Substitutions in a nanobody against a Prevotellaceae DUF4369 protein

The target is a DUF4369 domain-containing protein from Prevotellaceae. Its site is broad, combining a largely hydrophobic helical surface, a few strand residues and several acidic loops.

Target sequence: MELKSIVGLAAAGFVLASCQPNSYQINGYARQLHEGDTIILALDDQPEHVLASTTVSEGKFWFERQLDNSAPCRVYAKQQPECSAFFFPDQGTVTIDLNLPPTPSVVSGTKLNNEWQQLNDSIQRLGMRLISIAEKQDGDSATHLSRLATIDSLHRTMSACIRNTAQANKDNPLGKYILENYKEPEFK

The binder is a 121-residue nanobody that starts as: QVQLVESGGGLVQPGGSLRLSCAASGFTFSWYAMYWVRQPPGKGLEWVSGIDPNIGIPIYADSVEGRFTIIRDNDKKMVYLQMTSLKTEDTAVYYCAKGRGGGFKKGFDYEGQGTQVTVSS

This is the structural model for those sequences.
Amino acid sequence: MELKSIVGLAAAGFVLASCQPNSYQINGYARQLHEGDTIILALDDQPEHVLASTTVSEGKFWFERQLDNSAPCRVYAKQQPECSAFFFPDQGTVTIDLNLPPTPSVVSGTKLNNEWQQLNDSIQRLGMRLISIAEKQDGDSATHLSRLATIDSLHRTMSACIRNTAQANKDNPLGKYILENYKEPEFK
Amino acid sequence: QVQLVESGGGLVQPGGSLRLSCAASGFTFSWYAMYWVRQPPGKGLEWVSGIDPNIGIPIYADSVEGRFTIIRDNDKKMVYLQMTSLKTEDTAVYYCAKGRGGGFKKGFDYEGQGTQVTVSS
Repeated sequence: MELKSIVGLAAAGFVLASCQPNSYQINGYARQLHEGDTIILALDDQPEHVLASTTVSEGKFWFERQLDNSAPCRVYAKQQPECSAFFFPDQGTVTIDLNLPPTPSVVSGTKLNNEWQQLNDSIQRLGMRLISIAEKQDGDSATHLSRLATIDSLHRTMSACIRNTAQANKDNPLGKYILENYKEPEFK
Repeated sequence: QVQLVESGGGLVQPGGSLRLSCAASGFTFSWYAMYWVRQPPGKGLEWVSGIDPNIGIPIYADSVEGRFTIIRDNDKKMVYLQMTSLKTEDTAVYYCAKGRGGGFKKGFDYEGQGTQVTVSS
């Protein structure tokens, strides 16, 4: 089959359903899951409330959605719910590489999700360093003070990454999410 | 069902350090924010720190920011609180708590039995 004839007709948008206004798609990869496994789409704050579902076929999954709510979402494997990814609905195609821990899931393909993934990568790098330093028990007084200074520096760096991302996204759902989650939790 | 088991508390001098651990089970750990809260002697519960499930964005009470570090490990279903530069005011029973959702907005609905931290000269 020549891709040219599909692309020729797809200039009318039929292979590229993402050309629809106020819509988005999820282009998913689920290489660690089995054929026929169920993938659930849900709001992040209501993960047990199913918005849509699909199945894994040839290590892939797909959703087509209306972009009428900017609240963050997740996809997850029904049979293995730790196999999940958080993302923002965003115009175009959200690419999700869905994995089980310890392998992180990765989102990309739209501006919001690229920005979110960049923040995620930075925080995970800094967090791994904090865990490594926190596990050490060695040292004379100079080594201990150096560890405390490094911990403080990593804290400041993490805070700066978060603040900078929030400021850069102050007028979109990513910034809204960050700012809402920087509030003291309601205590009950 | 939901179980949160804290450990790592103890007696420490002012300026010292401790690392608290929380083993979680009975729920899909990677879906929920996790918290540390504490109860000082003769007082009610107060919020210490939280960590979101998706990338590990931390939040801290003003009184501990810069001194405490919250860490989560979704693979091991563990939450840690690394405490440094401890003060006598940090003396409390520390509880690990499970969020009601992935964000911090809804608070928490379960807590463990707690671990005692005593900061005394």

All structures and binding outcomes here come from computation, and none is measured. Numbering is sequential along each chain and follows no antibody scheme.

In the starting model, the binder's CDR1 lies against target P47, R74, Y76, P81 and E82, while CDR2 reaches target W116, L119, I162 and Y182. The binder segment from 100 to 108 runs past target D45, N181 and F187. Each mutant is made from, and compared with, the best design so far, the incumbent.

We begin in CDR1 with T28D/F29S. Binder T28 rests against target P81 and E82, and the backbone of binder F29 hydrogen-bonds to that glutamate. Against the incumbent, the pair is predicted to leave the nanobody a poorer binder. D28 sits close to target E82, S29 has no steady contact, and binder S30 loses its hydrogen bond to E82. Repulsion between carboxylates is a likely cause, though removing the phenyl ring may also unsettle the loop.

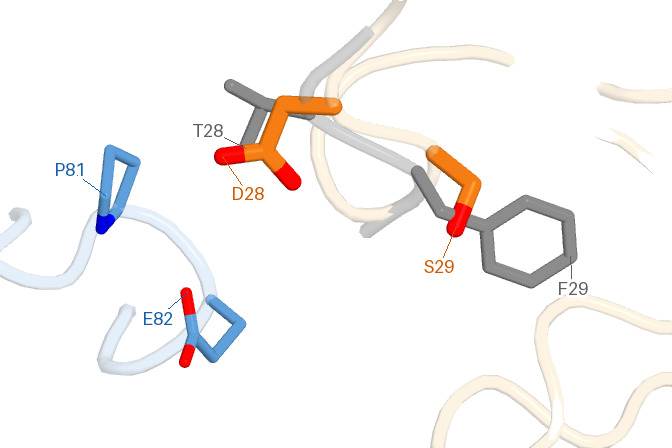
T28D/F29S beside target P81 and E82, with old side chains gray, new ones orange and target residues blue. Here and below, any dashes link polar atoms that lie close in one sampled model; the text goes by what most predictions agree on, which may be fewer bonds.

T28Y/F29Y puts tyrosines at the same positions, facing target P81 and E82. With this modification, predicted affinity holds about steady. Y28 still meets target P81, and Y29 keeps the backbone bond to E82, so there seems to be room for large neutral side chains. The starting design stays.

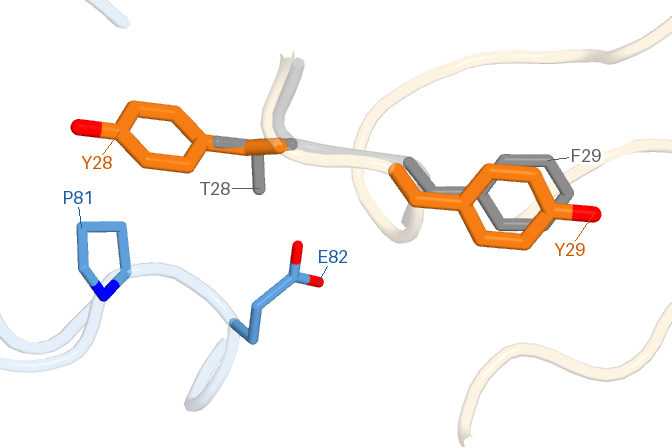
T28Y/F29Y beside target P81 and E82.

In S30T/G102E, the old serine hydrogen-bonds to target E82 and the glycine only grazes target D44 and Y177. Given these substitutions, the nanobody will likely bind much as before. T30 keeps the bond and adds contact with E82, but E102 brings a negative charge near target D44, and binder F104 and K106 lose their hydrogen bonds. Gains and losses may cancel.

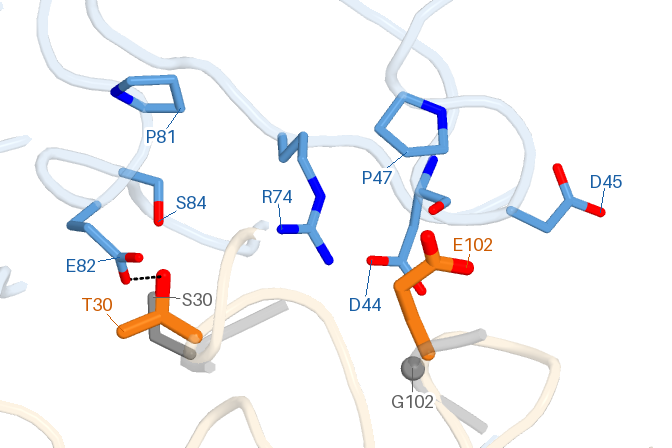
S30T/G102E with target D44, D45, P81 and E82.

G103S/K105R alters two loosely engaged residues, the glycine brushing target D44 and N181 and the lysine target E180 and E186. Set against the incumbent, this mutant is modelled as an equivalent binder. S103 remains peripheral, and R105 lies near the like charge of target K183. Neither finds a real partner, which probably explains the indifference.

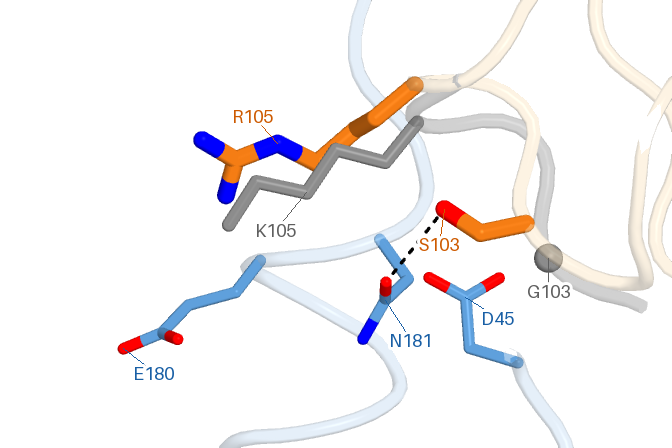
G103S/K105R with target D45, E180 and N181.

S30H/I55S replaces the serine bonded to target E82 and a CDR2 isoleucine lying on target W116 and L119. If it is made, binding is likely to be comparable. H30 loses the hydrogen bond, while S55 touches target W116 and N120 and bonds through its backbone to Q124. Binder D52 also gains a bond to target Y182, so new polar contacts may offset the losses.

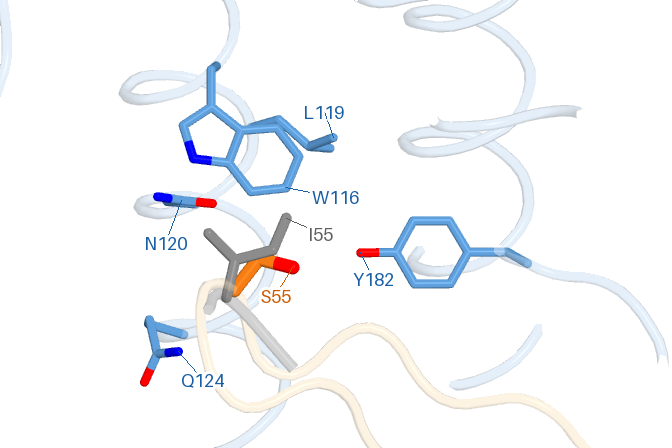
I55S with target W116, L119, N120, Q124 and Y182.

Within CDR2, D52E/N54T changes an aspartate that skims target Y177 and an asparagine that hydrogen-bonds to target R74 and touches F86. Per the model, it probably does not alter affinity. E52 still hardly reaches the target, and T54 keeps the F86 contact without the bond to R74. That bond appears dispensable here, and the starting design remains the incumbent.

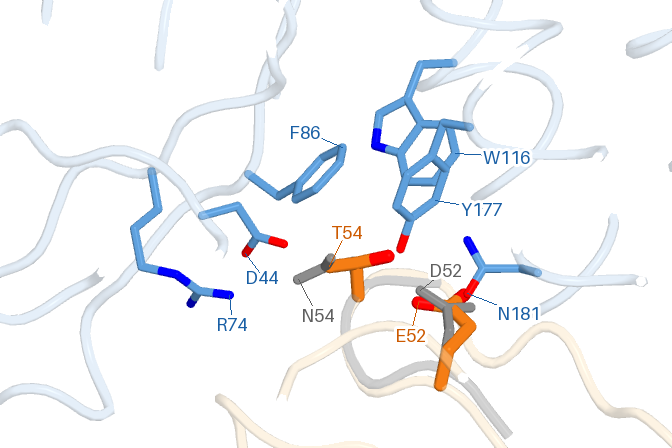
D52E/N54T with target R74, F86, W116 and Y177.

W31F/I55V trims a side chain in each of CDR1 and CDR2. The tryptophan sits among target P47, R74, Y76 and P81, bonding to the P81 backbone, and the isoleucine covers target W116 and L119. The pair is predicted to make a better binder, and it becomes the incumbent. F31 keeps the same neighbours without the hydrogen bond, and V55 adds target I123. Binder Y32 now bonds to target E48, and binder G102 to the backbone of target D44. A small reseating may be responsible, but neither substitution can be credited alone.

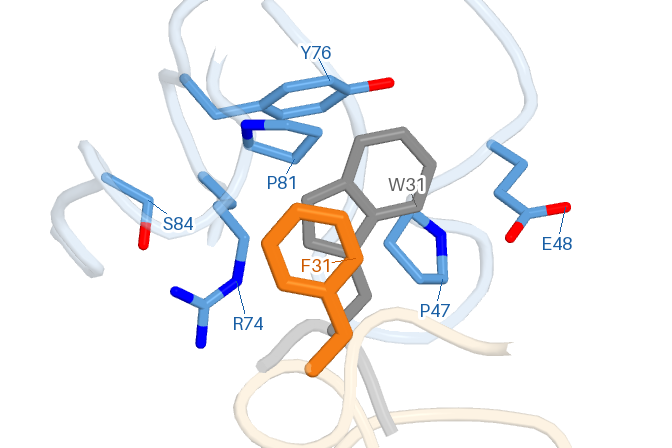
W31F among target P47, E48, R74, Y76 and P81.

Y32R/P58R replaces the CDR1 tyrosine that touches target P47 and bonds to E48, along with a CDR2 proline at the edge of target Y182. With these arginines, computed affinity falls. R32 forms a salt bridge with target E48 and R58 leans on target M158, while binder G102 loses its backbone bond. The contacts do not readily explain the drop, though losing a ring and a conformationally restrictive proline could affect loop shape.

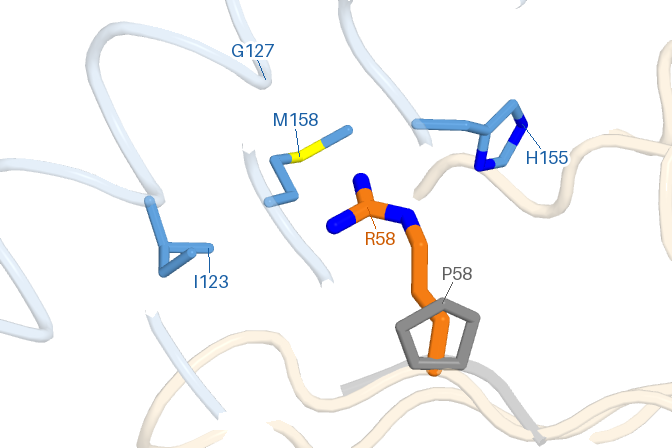
P58R with target I123, G127, H155 and M158.

F31W/G101R restores tryptophan where the phenylalanine meets target P47, R74, Y76 and P81, and replaces a glycine in glancing contact with target D44, D45 and P47. Given this pair, the nanobody will likely bind no differently, so F31 stays. W31 regains the bond to target P81 and CDR1 engages target E82 more closely, but binder Y32 and G102 lose their bonds. This looks like an even trade, with R101 merely brushing target D45.

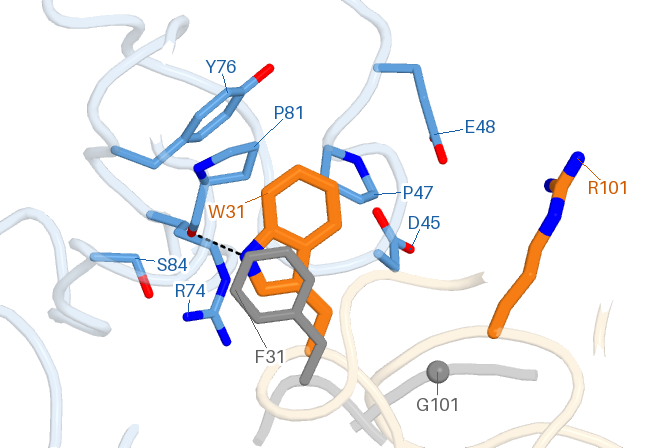
F31W/G101R with target D45, P47, R74, Y76 and P81.

S30Q/F31V changes the serine bonded to target E82 and that same phenylalanine next to it. Set against the incumbent, the mutant is a weaker binder in the prediction. Q30 touches target P81 and E82 without a hydrogen bond, V31 falls short of P81, and binder V55 loses target I123. Since histidine at 30 gives up the bond without evident cost, I suspect that valine fills the space at 31 less well than an aromatic ring.

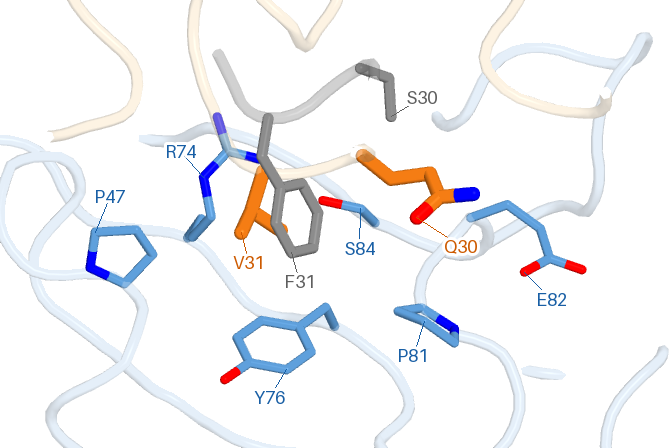
S30Q/F31V with target P47, R74, Y76, P81 and E82.

In R100L/G101H, both old residues lie at the fringe of the target loop carrying D45 and P47. If these substitutions are made, binding is likely to be similar. L100 only grazes target K188, and H101 target D45. Small packing gains in CDR1 and CDR2 may balance the backbone bonds lost by binder G102 and F104.

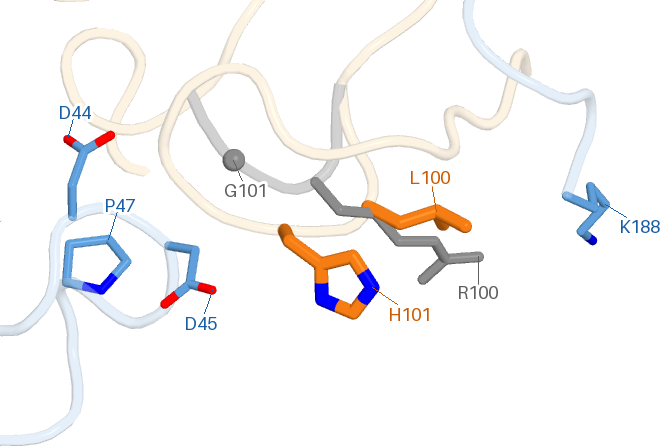
R100L/G101H with target D44, D45, P47 and K188.

F31W/G102S enlarges the ring lying among target P47, R74, Y76 and P81, and replaces the glycine whose backbone bonds to target D44. Per the model, it probably boosts affinity, and both substitutions are carried forward. S102 hydrogen-bonds to target D44 and Y177, while W31 recovers its bond to P81 and the CDR1 backbone bonds to target E82. Because F31W brings no gain alongside G101R, the serine is the likelier contributor, linking an acidic loop to a helix, although it is not tested alone.

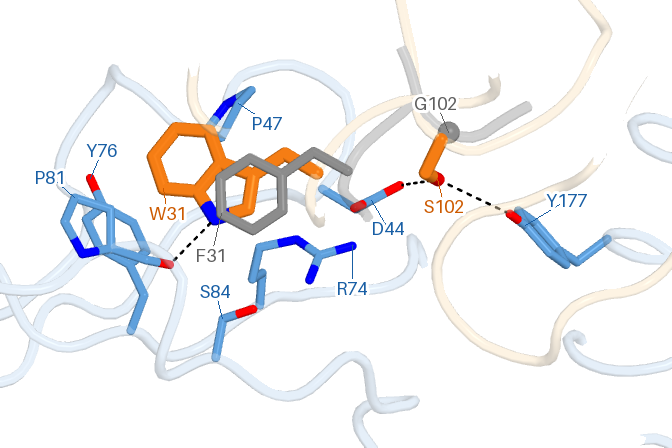
F31W/G102S with target D44, R74, Y76, P81 and Y177.

Back in CDR2, V55I/I57F changes a valine now against target W116, N120 and I123 and an isoleucine against target I123, I162 and Y182. The pair is predicted to leave the nanobody a better binder, and this mutant takes over as incumbent. I55 contacts target W116, L119, N120 and Y182, with a backbone bond to Q124. F57 keeps its predecessor's partners and extends to target M158 and S159. Fuller coverage of this hydrophobic surface is the likely reason, and either residue or both may contribute.

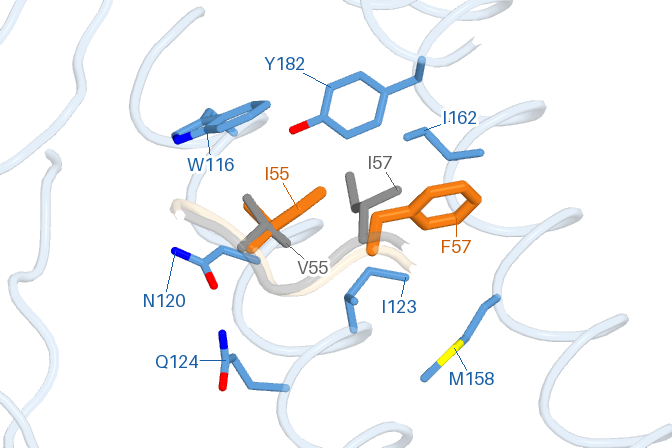
V55I/I57F with target W116, N120, I123, Q124, M158, I162 and Y182.

W31F/K106R exchanges the tryptophan bonded to target P81 and a lysine that now scarcely reaches target D45. With this modification, modelled affinity is about level, and the incumbent stays. F31 holds target P47, R74 and Y76 but lets go of P81, and R106 is as marginal as the lysine. Either aromatic ring seems adequate at 31.

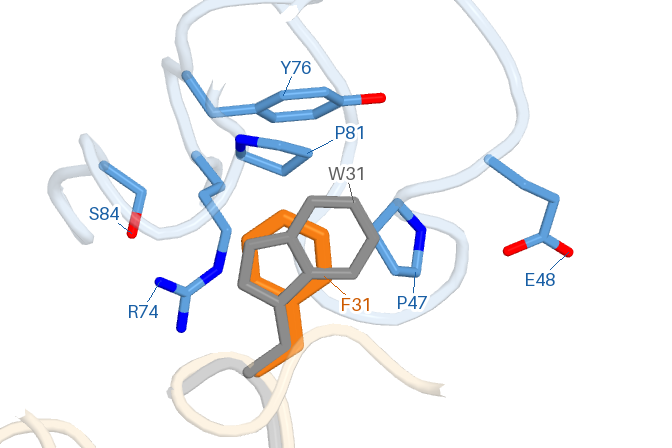
W31F with target P47, R74, Y76 and P81.

P53A/K105R replaces a CDR2 proline with no persistent target contact and a lysine that now forms a salt bridge with target E180 and touches N181. Given both, the nanobody will likely bind about as well as before. A53 stays out of contact, while R105 lies along target E180 and N181 and pairs with D45. One salt bridge apparently stands in for another.

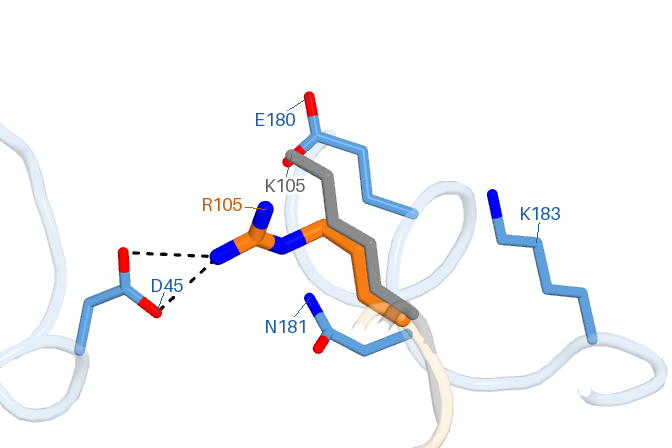
K105R with target D45, E180, N181 and K183.

In S30R/G56D, the old serine bonds to target E82 through both side chain and backbone, and the CDR2 glycine skims target I123 and Q124. Set against the incumbent, the mutant is expected to be an equivalent binder. R30 keeps hold of target E82 and reaches S84, N99 and P101, and D56 bonds to target Q124. The added contacts may only repay the cost of desolvating charged groups and ordering a long side chain.

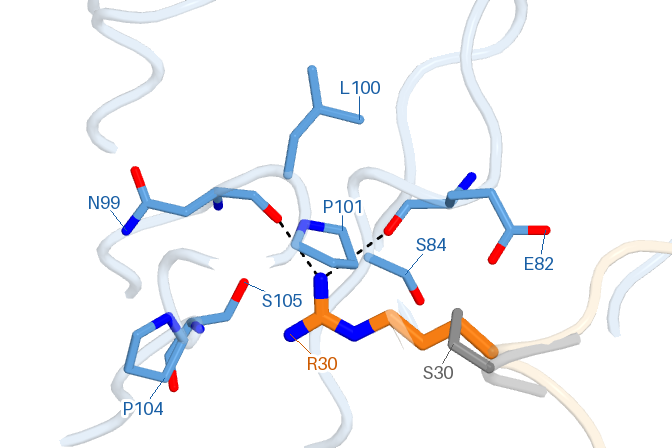
S30R with target E82, S84, N99 and P101.

W31F/D52G changes the tryptophan bonded to target P81 and the CDR2 aspartate, which now touches and hydrogen-bonds to target Y182. If it is made, binding is likely to be poorer. F31 retains the ring contacts, but G52 has no steady partner, and binder N54 and I55 lose their backbone bonds to target N120 and Q124. As W31F is tolerated alongside K106R, suspicion falls on the glycine, which removes an anchor and may loosen CDR2.

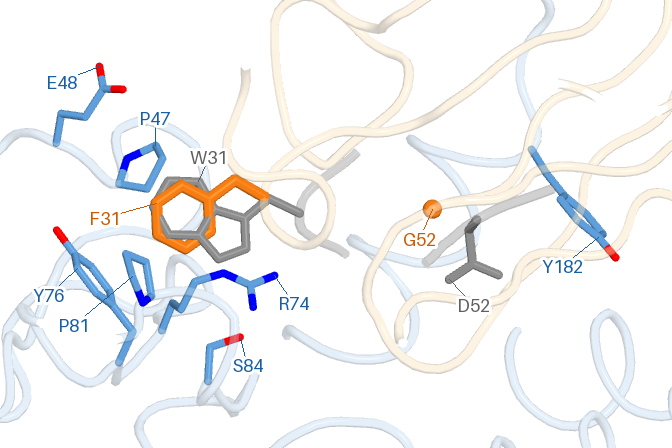
W31F/D52G with target P47, R74, Y76, P81 and Y182.

The best design overall is the incumbent produced by V55I/I57F, and it is predicted to bind far better than the start, with a confidently modelled interface. Positions 31 and 55 have returned to their starting residues, so the net change is I57F/G102S.

Its sequence is: QVQLVESGGGLVQPGGSLRLSCAASGFTFSWYAMYWVRQPPGKGLEWVSGIDPNIGFPIYADSVEGRFTIIRDNDKKMVYLQMTSLKTEDTAVYYCAKGRGSGFKKGFDYEGQGTQVTVSS

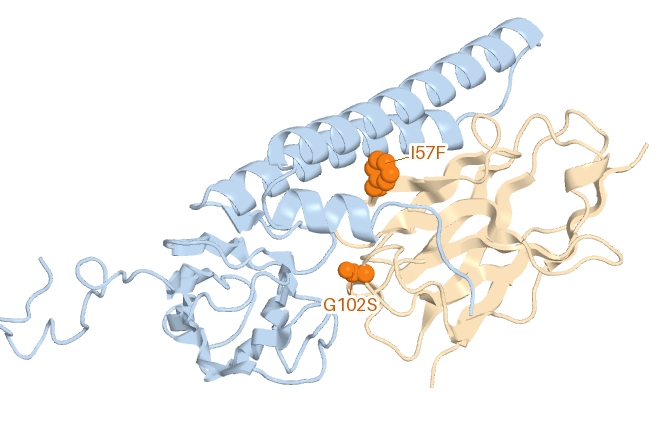
The whole final complex, with the target pale blue, the binder pale orange and the side chains changed by I57F/G102S as orange spheres.

Against this target, the predictions favor a CDR2 that covers the helical surface with hydrophobic side chains: isoleucine at binder 55 on target W116 and L119, and phenylalanine at binder 57 among target I123, M158, I162 and Y182. Position 55 also accepts smaller residues, and binder D52 appears to steady the loop by bonding to target Y182. In CDR1 they favor tryptophan or phenylalanine at 31, a neutral residue at 28 and an aromatic one at 29, while 30 tolerates varied polar side chains. At binder 102 they favor a small hydroxyl that can reach target D44 and Y177. Around these positions, binder Y35, W47, F104 and F108 cover the target's C-terminal stretch, and binder K77 and K105 pair with target E82 and E180.

The predictions disfavor an acid at binder 28 combined with serine at 29, and arginines together at 32 and 58. Valine at 31 and glycine at 52 also look best avoided, though both are judged from paired substitutions. Arginine at binder 101, 105 or 106 brings no predicted gain despite the acidic loops nearby, so close fit and well-placed hydrogen bonds seem to matter more than the choice of basic residues.